# Side-chain changes in a nanobody against a heptose bisphosphate phosphatase

A tyrosine on a β-strand, flanked by helices bearing charged residues, marked the site studied on D,D-heptose 1,7-bisphosphate phosphatase from Lentisphaerota. All structures and effects described here came from computation, and none from experiment.

Target sequence: MRQRYVFLDRDDTLIVDKQYLREPAGIEFTPRALEGLQRLQAAGYGLVLVTNQSGIGRGLLTENDLAAVHARLRELLARQGLALDAIYYCPHHPQDGCRCRKPATGMLEQACRDFAVDIAQSVMIGDSEADIRMGRAFGLATIQLRLDDSRPNHGADYLAADLAEAADWLLKRPPSPHGKHAEG

Starting nanobody, numbered sequentially along the chain: QVQLVESGGGSVQAGGSLRLSCAASGKIFTIKMYGWFRQAPGKEREGVAALTTKSGTTYYADSVKGRFTVSLDNAKNTVYLQMNSLKPEDTALYYCAASKVVITGWDNEGWYDYWGQGTQVTVSA

The predicted pose of the binder on its target:
């Protein structure tokens, strides 16, 4: 009874990066993000947010600030018929050496404890090298969002301009044969 | 949409046990996580324990680890908090909460969508 999931970065993937966002009013969706997610959810993907939030460890925002931002985010998504299944975040300073900060895989490991994840049929979508390296290390298909042409390719399976284009690629590709090998 | 009703509170002497119940009704299939919170007089409400509905993963505040156990009876749609080795410090109004999302910050009340009215637990010396 395993389910396929879209694992999403938050900043410059779902919402425009506002550098240590702490105010709910600052939420701005990236181009065509809602359209893309609506199509993926309608196709049966669970939606899971995985985000580095080092502003907490740096003392630039609090856990309560983050909860308020994410409560508003969930409200805005719900108005569009969208629901996240989980929100995982790493609150640590980059120098803390934790296991959860991307590109480390701790947040994905927690997702697999909380849900029955079909890794071979699931995907990591993000804009940064940390996202792509995490997804690849965990055995996920990887899509890199490149909101403009100046960003380097970090070795993702696909480069998309936005979440709607990412959805196009995911929904049109044939089922992956890798599932028969990955689990042994 | 979801209603939560706690029961099982009461008075007990230190070292005693109580089991709190939280009956969930309504659109409970949307719930991904249940939490127990408590608020002592003059203090902020704090997370005590939480449980994910899909996998049954549990989380506990350090102050209750080894003494409290959270569980879910899917057939009755009831969440339990078994509280053993109770201390006067455990005296509080205990709340059941539910979230439609699994969250890293299980102990932050801001993540929870639905709340019960609370049940009083009093632990005398």
């Amino acid at each position: 009874m395993r389910q396929r999931y879209v694992f999403l970065d938050r900043d410059d993937t779902l919402i425009v990066d506002k550098q240590y966002l702490r105010e709910p009013a600052g939420i701005e969706f990236t181009p065509r993000a809602l359209e893309g997610l609506q199509r993926l959810q309608a196709a049966g993907y669970g939606l899971v947010l995985v985000t580095n939030q080092s502003g907490i460890g740096r003392g630039l925002l609090t856990e309560n600030d983050l909860a308020a931002v994410h409560a508003r985010l969930r409200e805005l998504l719900a108005r569009q018929g969208l629901a996240l299944d989980a929100i995982y975040y790493c609150p640590h300073h980059p120098q803390d050496g934790c296991r959860c900060r991307k590109p480390a895989t701790g947040m994905l490991e927690q997702a697999c404890r909380d849900f029955a994840v079909d890794i071979a049929q699931s995907v990591m979508i993000g804009d940064s090298e940390a996202d792509i390296r995490m997804g690849r290390a965990f055995g996920l298909a990887t899509i890199q969002l490149r909101l403009d042409d100046s960003r380097p390719n970090h070795g993702a399976d696909y480069l998309a301009a936005d979440l709607a284009e990412a959805a196009d690629w995911l929904l049109k590709r044939p089922p992956s044969p890798h599932g028969k090998h990955a689990e042994g | 949409q979801v209603q939560l009703v706690e029961s099982g509170g009461g008075s007990v002497q230190a070292g005693g046990s109580l089991r709190l119940s939280c009956a969930a009704s309504g659109k409970i299939f949307t719930i991904k996580m249940y939490g127990w919170f408590r608020q002592a007089p003059g203090k902020e409400r704090e997370g005590v324990a939480a449980l994910t509905t899909k996998s049954g993963t549990t989380y506990y505040a350090d102050s209750v680890k080894g003494r409290f156990t959270v569980s879910l009876d899917n057939a009755k749609n009831t969440v339990y908090l078994q509280m053993n080795s109770l201390k006067p410090e455990d005296t509080a109004l205990y709340y059941c909460a539910a979230s439609k999302v699994v969250i890293t910050g299980w102990d932050n009340e801001g993540w929870y969508d639905y709340w019960g009215q609370g049940t009083q637990v009093t632990v005398s010396a």

In the starting model, Val102 and Thr104 of the binder's CDR3 formed backbone hydrogen bonds along the target stretch from Asp85 to Tyr89. CDR2 lay against target Arg113 and Asp114, while binder Lys32 and Asp113 formed salt bridges with target Asp85 and Arg74, respectively. Each mutant was compared with its parent, the best design up to that point.

## Lys54Thr + Gly110Asp

The Lys54Thr + Gly110Asp change was predicted to be neutral for binding, and the parent was kept. In CDR2, Lys54 had only grazed the target, whereas threonine hydrogen-bonded to the backbone of target Asp114 and packed against Phe115. In CDR3, aspartate brushed target Asn64 and Ala67, where glycine had made no lasting contact.

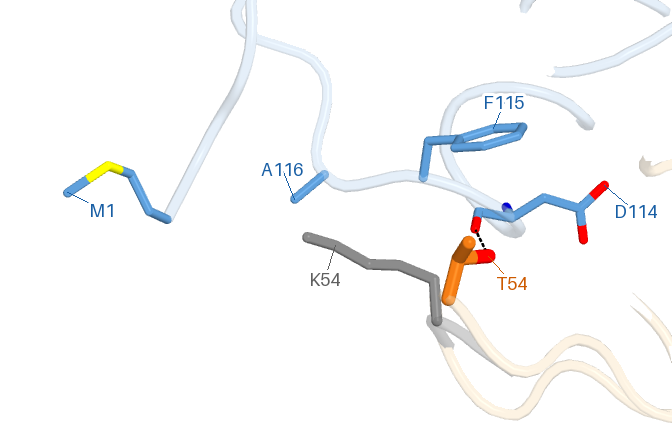
Lys54Thr near target Asp114 and Phe115, with the old side chain in gray, the new in orange and target residues in blue. Dashes in these pictures mark polar contacts in a single prediction; the text counts only contacts that most of the models share.

## Asp107Tyr

The modelled grip of the Asp107Tyr mutant tightened greatly, and it became the parent. The CDR3 aspartate had lacked a stable partner, but tyrosine packed against and hydrogen-bonded to target Glu63. Binder Ile103 also gained packing on target Ile87. A long, neutral hydrogen-bond donor probably suited the glutamate better than another negative charge did.

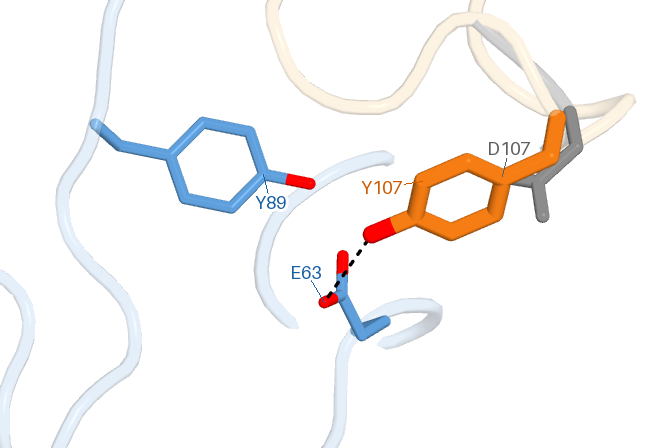
Asp107Tyr with target Glu63 and Tyr89.

## Lys100Thr + Val101Trp

For Lys100Thr + Val101Trp, the predicted result was a large loss in binding. The mutant could not be placed reliably on the target. In the parent's CDR3, Lys100 had been peripheral, while Val101 nestled among target Arg74, Leu84, Ala86 and Ile87. Tryptophan may have overfilled that space, although the changes were not separated.

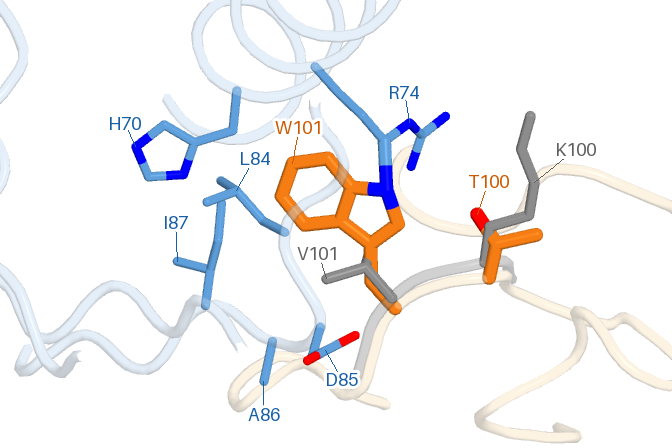
Val101Trp and Lys100Thr with target Arg74, Leu84, Ala86 and Ile87.

## Ser55Asp + Thr104Ile + Tyr107Asn

The Ser55Asp + Thr104Ile + Tyr107Asn change was predicted to hurt binding severely, and left no credible model of the complex. Ser55 in CDR2 had hydrogen-bonded to the backbone of target Arg113 and Asp114, so aspartate risked repulsion from the latter. Isoleucine lacked the hydroxyl with which Thr104 could bond to the target Tyr89 backbone, and asparagine gave up the ring packed on target Glu63. Any of these could have contributed.

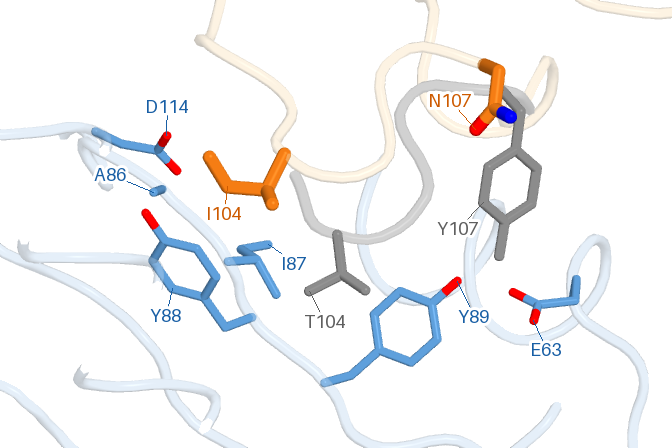
Thr104Ile and Tyr107Asn with target Glu63, Ile87, Tyr88 and Tyr89.

## Ser99Tyr

The computed grip of the Ser99Tyr mutant loosened sharply. Serine, early in CDR3, had no persistent contact, and tyrosine added packing and a hydrogen bond to target Arg74. Binder Lys54 also bonded to target Tyr5. However, binder Val101 lost target Leu84 and binder Trp111 lost target Ile87, suggesting that the ring disturbed the seating of the loop.

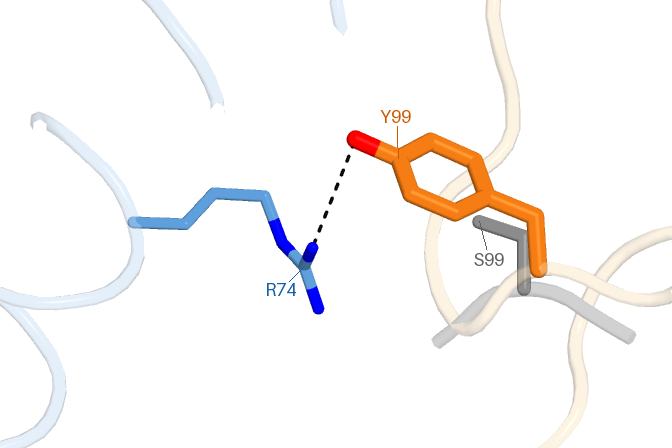
Ser99Tyr beside target Arg74.

## Val101Ile

Val101Ile gave a loss in predicted binding relative to the parent. Isoleucine kept the valine's partners and also reached target Asp85, but the backbone hydrogen bond from binder Gly105 to target Tyr89 disappeared. Together with the tryptophan mutant, this suggested little room for anything larger than valine.

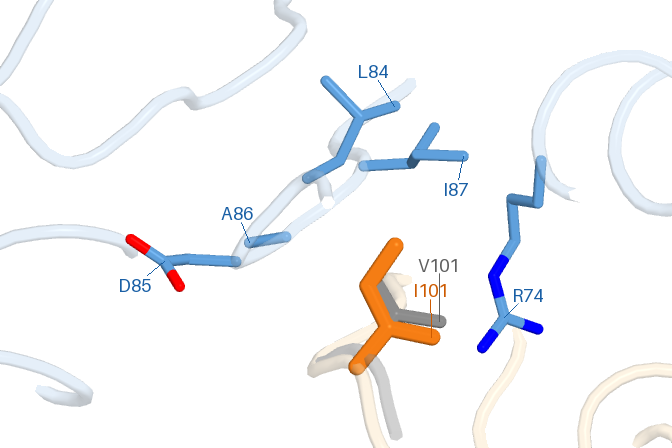
Val101Ile among target Arg74, Leu84, Asp85, Ala86 and Ile87.

## Lys54Trp

The Lys54Trp change was predicted to hurt binding greatly. In the current parent, the lysine hydrogen-bonded to target Gln3. Tryptophan found no lasting partner, the nanobody shifted, and binder Ile103 lost its packing on target Ile87. The rigid indole was presumably harder to accommodate than a flexible lysine or a small threonine.

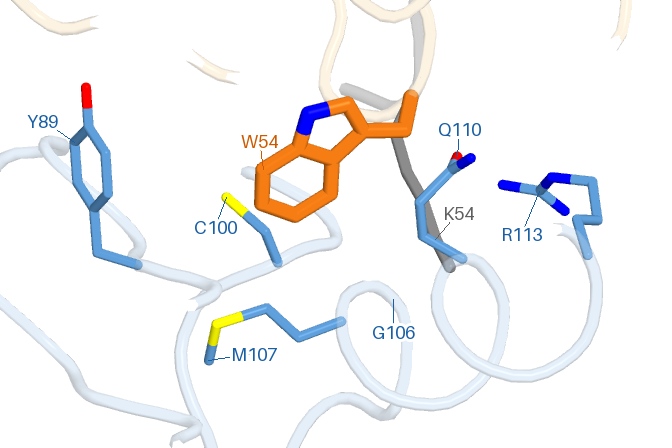
Lys54Trp, with the old binder laid onto the new pose, and target Tyr89, Met107, Gln110 and Arg113.

## Ile103Leu + Thr104Leu

The expected grip of the Ile103Leu + Thr104Leu mutant loosened drastically, and its position on the target became uncertain. Ile103 had packed on target Ile87, while Thr104 had bonded to the backbone of target Ile87 and Tyr89. Both original residues were β-branched, a shape that favors extended backbone, so the leucines may have weakened the strand pairing as well as removing a hydroxyl.

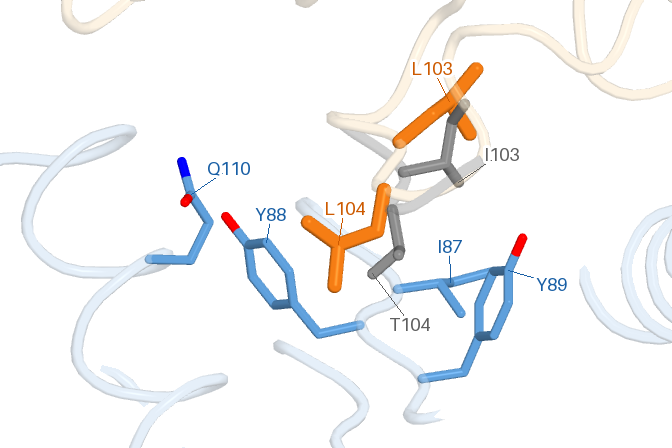
Thr104Leu and Ile103Leu, laid onto the parent's pose, with target Ile87, Tyr88 and Tyr89.

## Lys32Asn + Asp113Tyr

For Lys32Asn + Asp113Tyr, computed binding fell far below that of the parent, and no dependable arrangement emerged. Neutral residues replaced the charges that had linked CDR1 to target Asp85 and CDR3 to target Arg74. Losing these salt bridges was a plausible cause, though their separate shares were unknown.

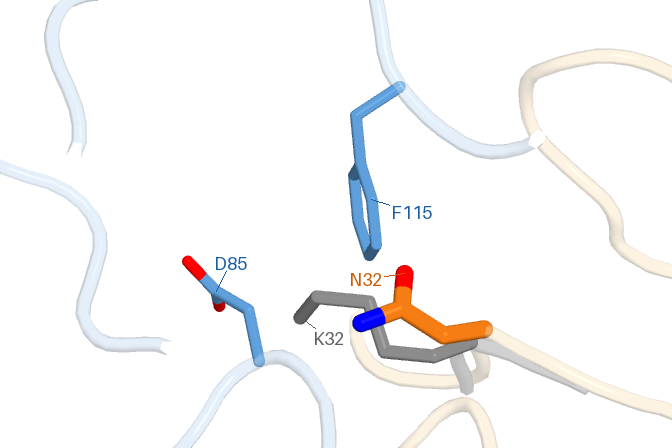
Lys32Asn with target Asp85 and Phe115.

## Val102Leu + Asn108His + Asp113Tyr

The Val102Leu + Asn108His + Asp113Tyr change was predicted to hurt binding severely, with no convincing fit to the target. Val102 had paired with the target backbone while packing against Ala86, Tyr88, Asp114 and Phe115, a setting that leucine may have crowded. The other CDR3 changes altered the hydrogen-bond partner of target Asn64 and removed the charge facing target Arg74, so no single cause could be assigned.

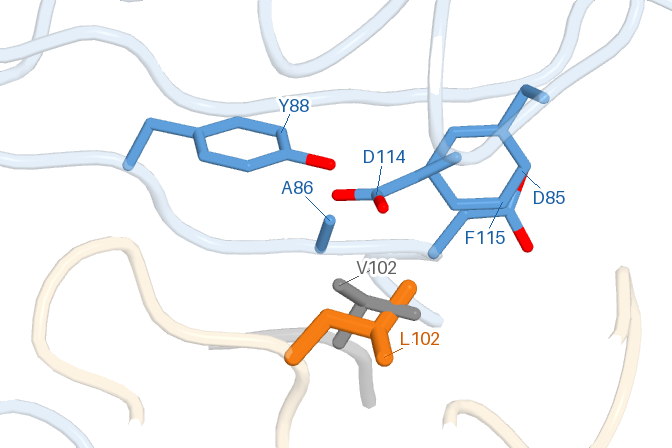
Val102Leu among target Ala86, Tyr88, Asp114 and Phe115.

## Thr57Asn + Gly105Leu + Asn108Asp

The modelled grip of the Thr57Asn + Gly105Leu + Asn108Asp mutant loosened greatly, and its placement was unreliable. Thr57 in CDR2 had hydrogen-bonded to target Arg113 and Asp114, Gly105 to target Tyr89, and Asn108 to target Asn64. Leucine may have restricted the loop, and aspartate may have been unwelcome near target Glu63, but neither was tested alone.

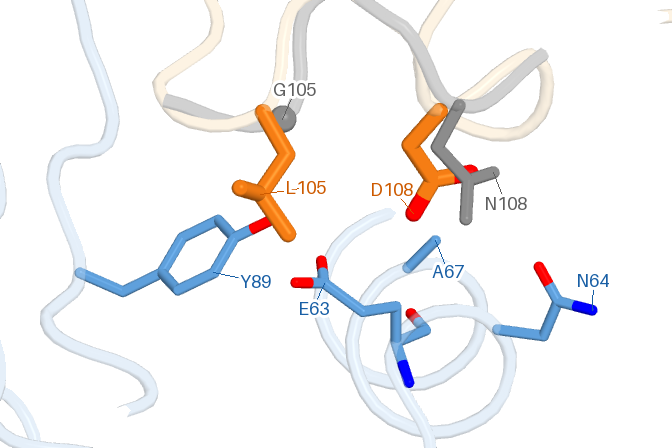
Gly105Leu and Asn108Asp, laid onto the parent's pose, with target Glu63, Asn64 and Tyr89.

## Thr52Val + Lys54Ala

Thr52Val + Lys54Ala gave a gain in predicted binding and became the parent. In CDR2, valine packed on target Asp114 as threonine had, while alanine traded the lysine's bond to target Gln3 for packing on Phe115. A compact residue seemed to suit that aromatic surface, as threonine had also packed there, although the valine may have contributed to the gain.

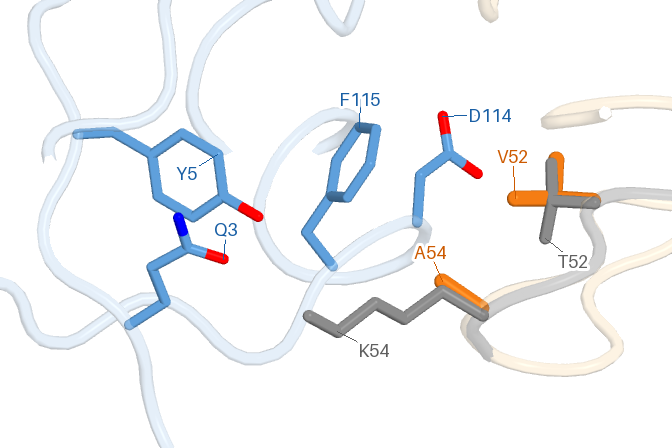
Lys54Ala and Thr52Val with target Gln3, Asp114 and Phe115.

## Lys100Leu + Thr104Val + Gly110Ser

The Lys100Leu + Thr104Val + Gly110Ser change was predicted to hurt binding. Leu100 remained peripheral, and Ser110 gained a hydrogen bond to target Asn64. Val104 kept the pairing with target Ile87 and packed on Tyr88 and Tyr89, but lost the bond to the Tyr89 backbone. Binder Ser55, Val102 and Gly105 also lost contacts. Every mutant lacking the Thr104 hydroxyl had fared poorly, hinting at its value, though each carried other changes.

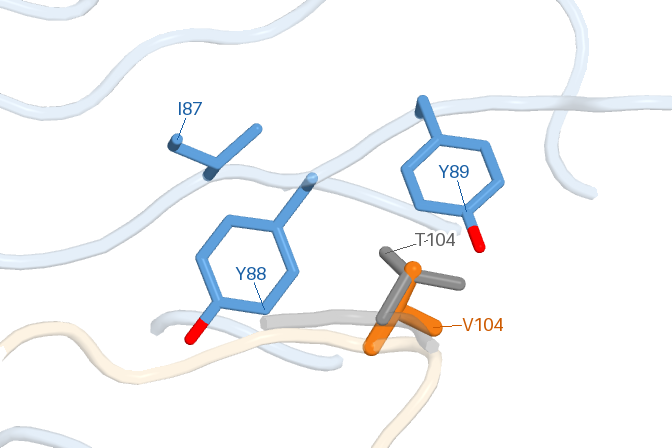
Thr104Val against target Ile87, Tyr88 and Tyr89.

## Ile103Thr + Glu109Pro + Trp111Tyr

The computed grip of the Ile103Thr + Glu109Pro + Trp111Tyr mutant tightened, and it became the parent. Thr103 still packed on target Ile87 and added a bond to its backbone. Tyr111 gave up packing on target Leu66 and Ile87, but stayed against Ala67 and His70 and hydrogen-bonded to the histidine. Position 109 had no stable contact before or after. Binder Tyr107 gained a bond to target Tyr89, while Gly105 lost its own and Val102 left target Tyr88. The new polar contacts may have outweighed these losses, or proline may have stiffened CDR3.

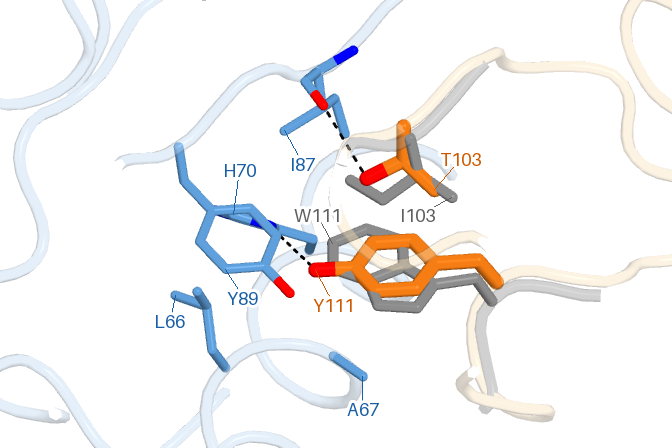
Trp111Tyr and Ile103Thr with target Ala67, His70 and Ile87.

## Lys32Glu

For Lys32Glu, the result was a large loss in predicted binding, and the parent was kept. The CDR1 salt bridge with target Asp85 gave way to neighboring negative charges, and binder Ser55 and Thr57 lost their bonds to the target backbone. Repulsion probably unsettled CDR2 as well.

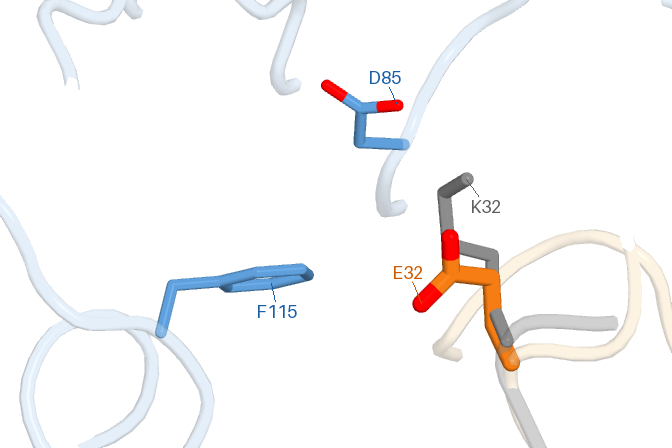
Lys32Glu with target Asp85 and Phe115.

## What the predictions favored

The best design carried Thr52Val + Lys54Ala + Ile103Thr + Asp107Tyr + Glu109Pro + Trp111Tyr. It had a confidently modelled interface and was predicted to bind far better than the starting nanobody.

Final sequence: QVQLVESGGGSVQAGGSLRLSCAASGKIFTIKMYGWFRQAPGKEREGVAALVTASGTTYYADSVKGRFTVSLDNAKNTVYLQMNSLKPEDTALYYCAASKVVTTGWYNPGYYDYWGQGTQVTVSA

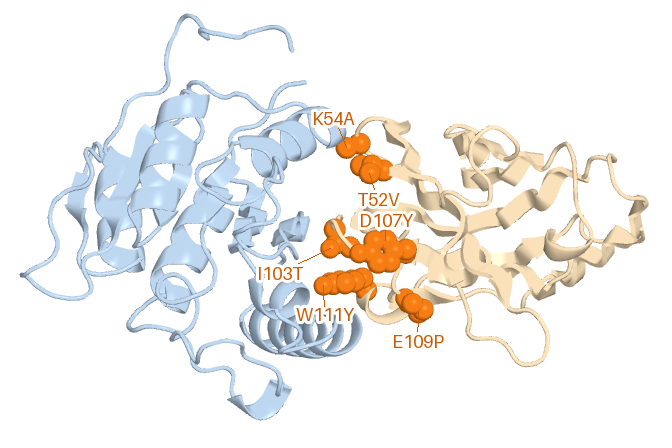
The final complex, with the target in pale blue, the binder in pale orange and the changed side chains as orange spheres.

The predictions favored a CDR3 paired along target Asp85 to Tyr89 through compact, β-branched residues: valine at binder positions 101 and 102, and threonine at 103 and 104. Tyrosine at 107, facing target Glu63, was the best-supported gain. Tyrosine at 111 against target His70 and asparagine at 108 against target Asn64 were also present, though neither was tested alone.

Around this core, the models preferred a positive charge at binder position 32 for target Asp85 and, less certainly, a negative one at binder position 113 for target Arg74. Small CDR2 residues suited the target's Arg113 to Phe115 patch, nonpolar at binder positions 52 and 54 and hydroxyl-bearing at 55 and 57. The predictions argued against an acid opposite target Asp85, bulky rings at binder positions 54 and 99, and enlargement of Val101, even when the larger residue made new contacts.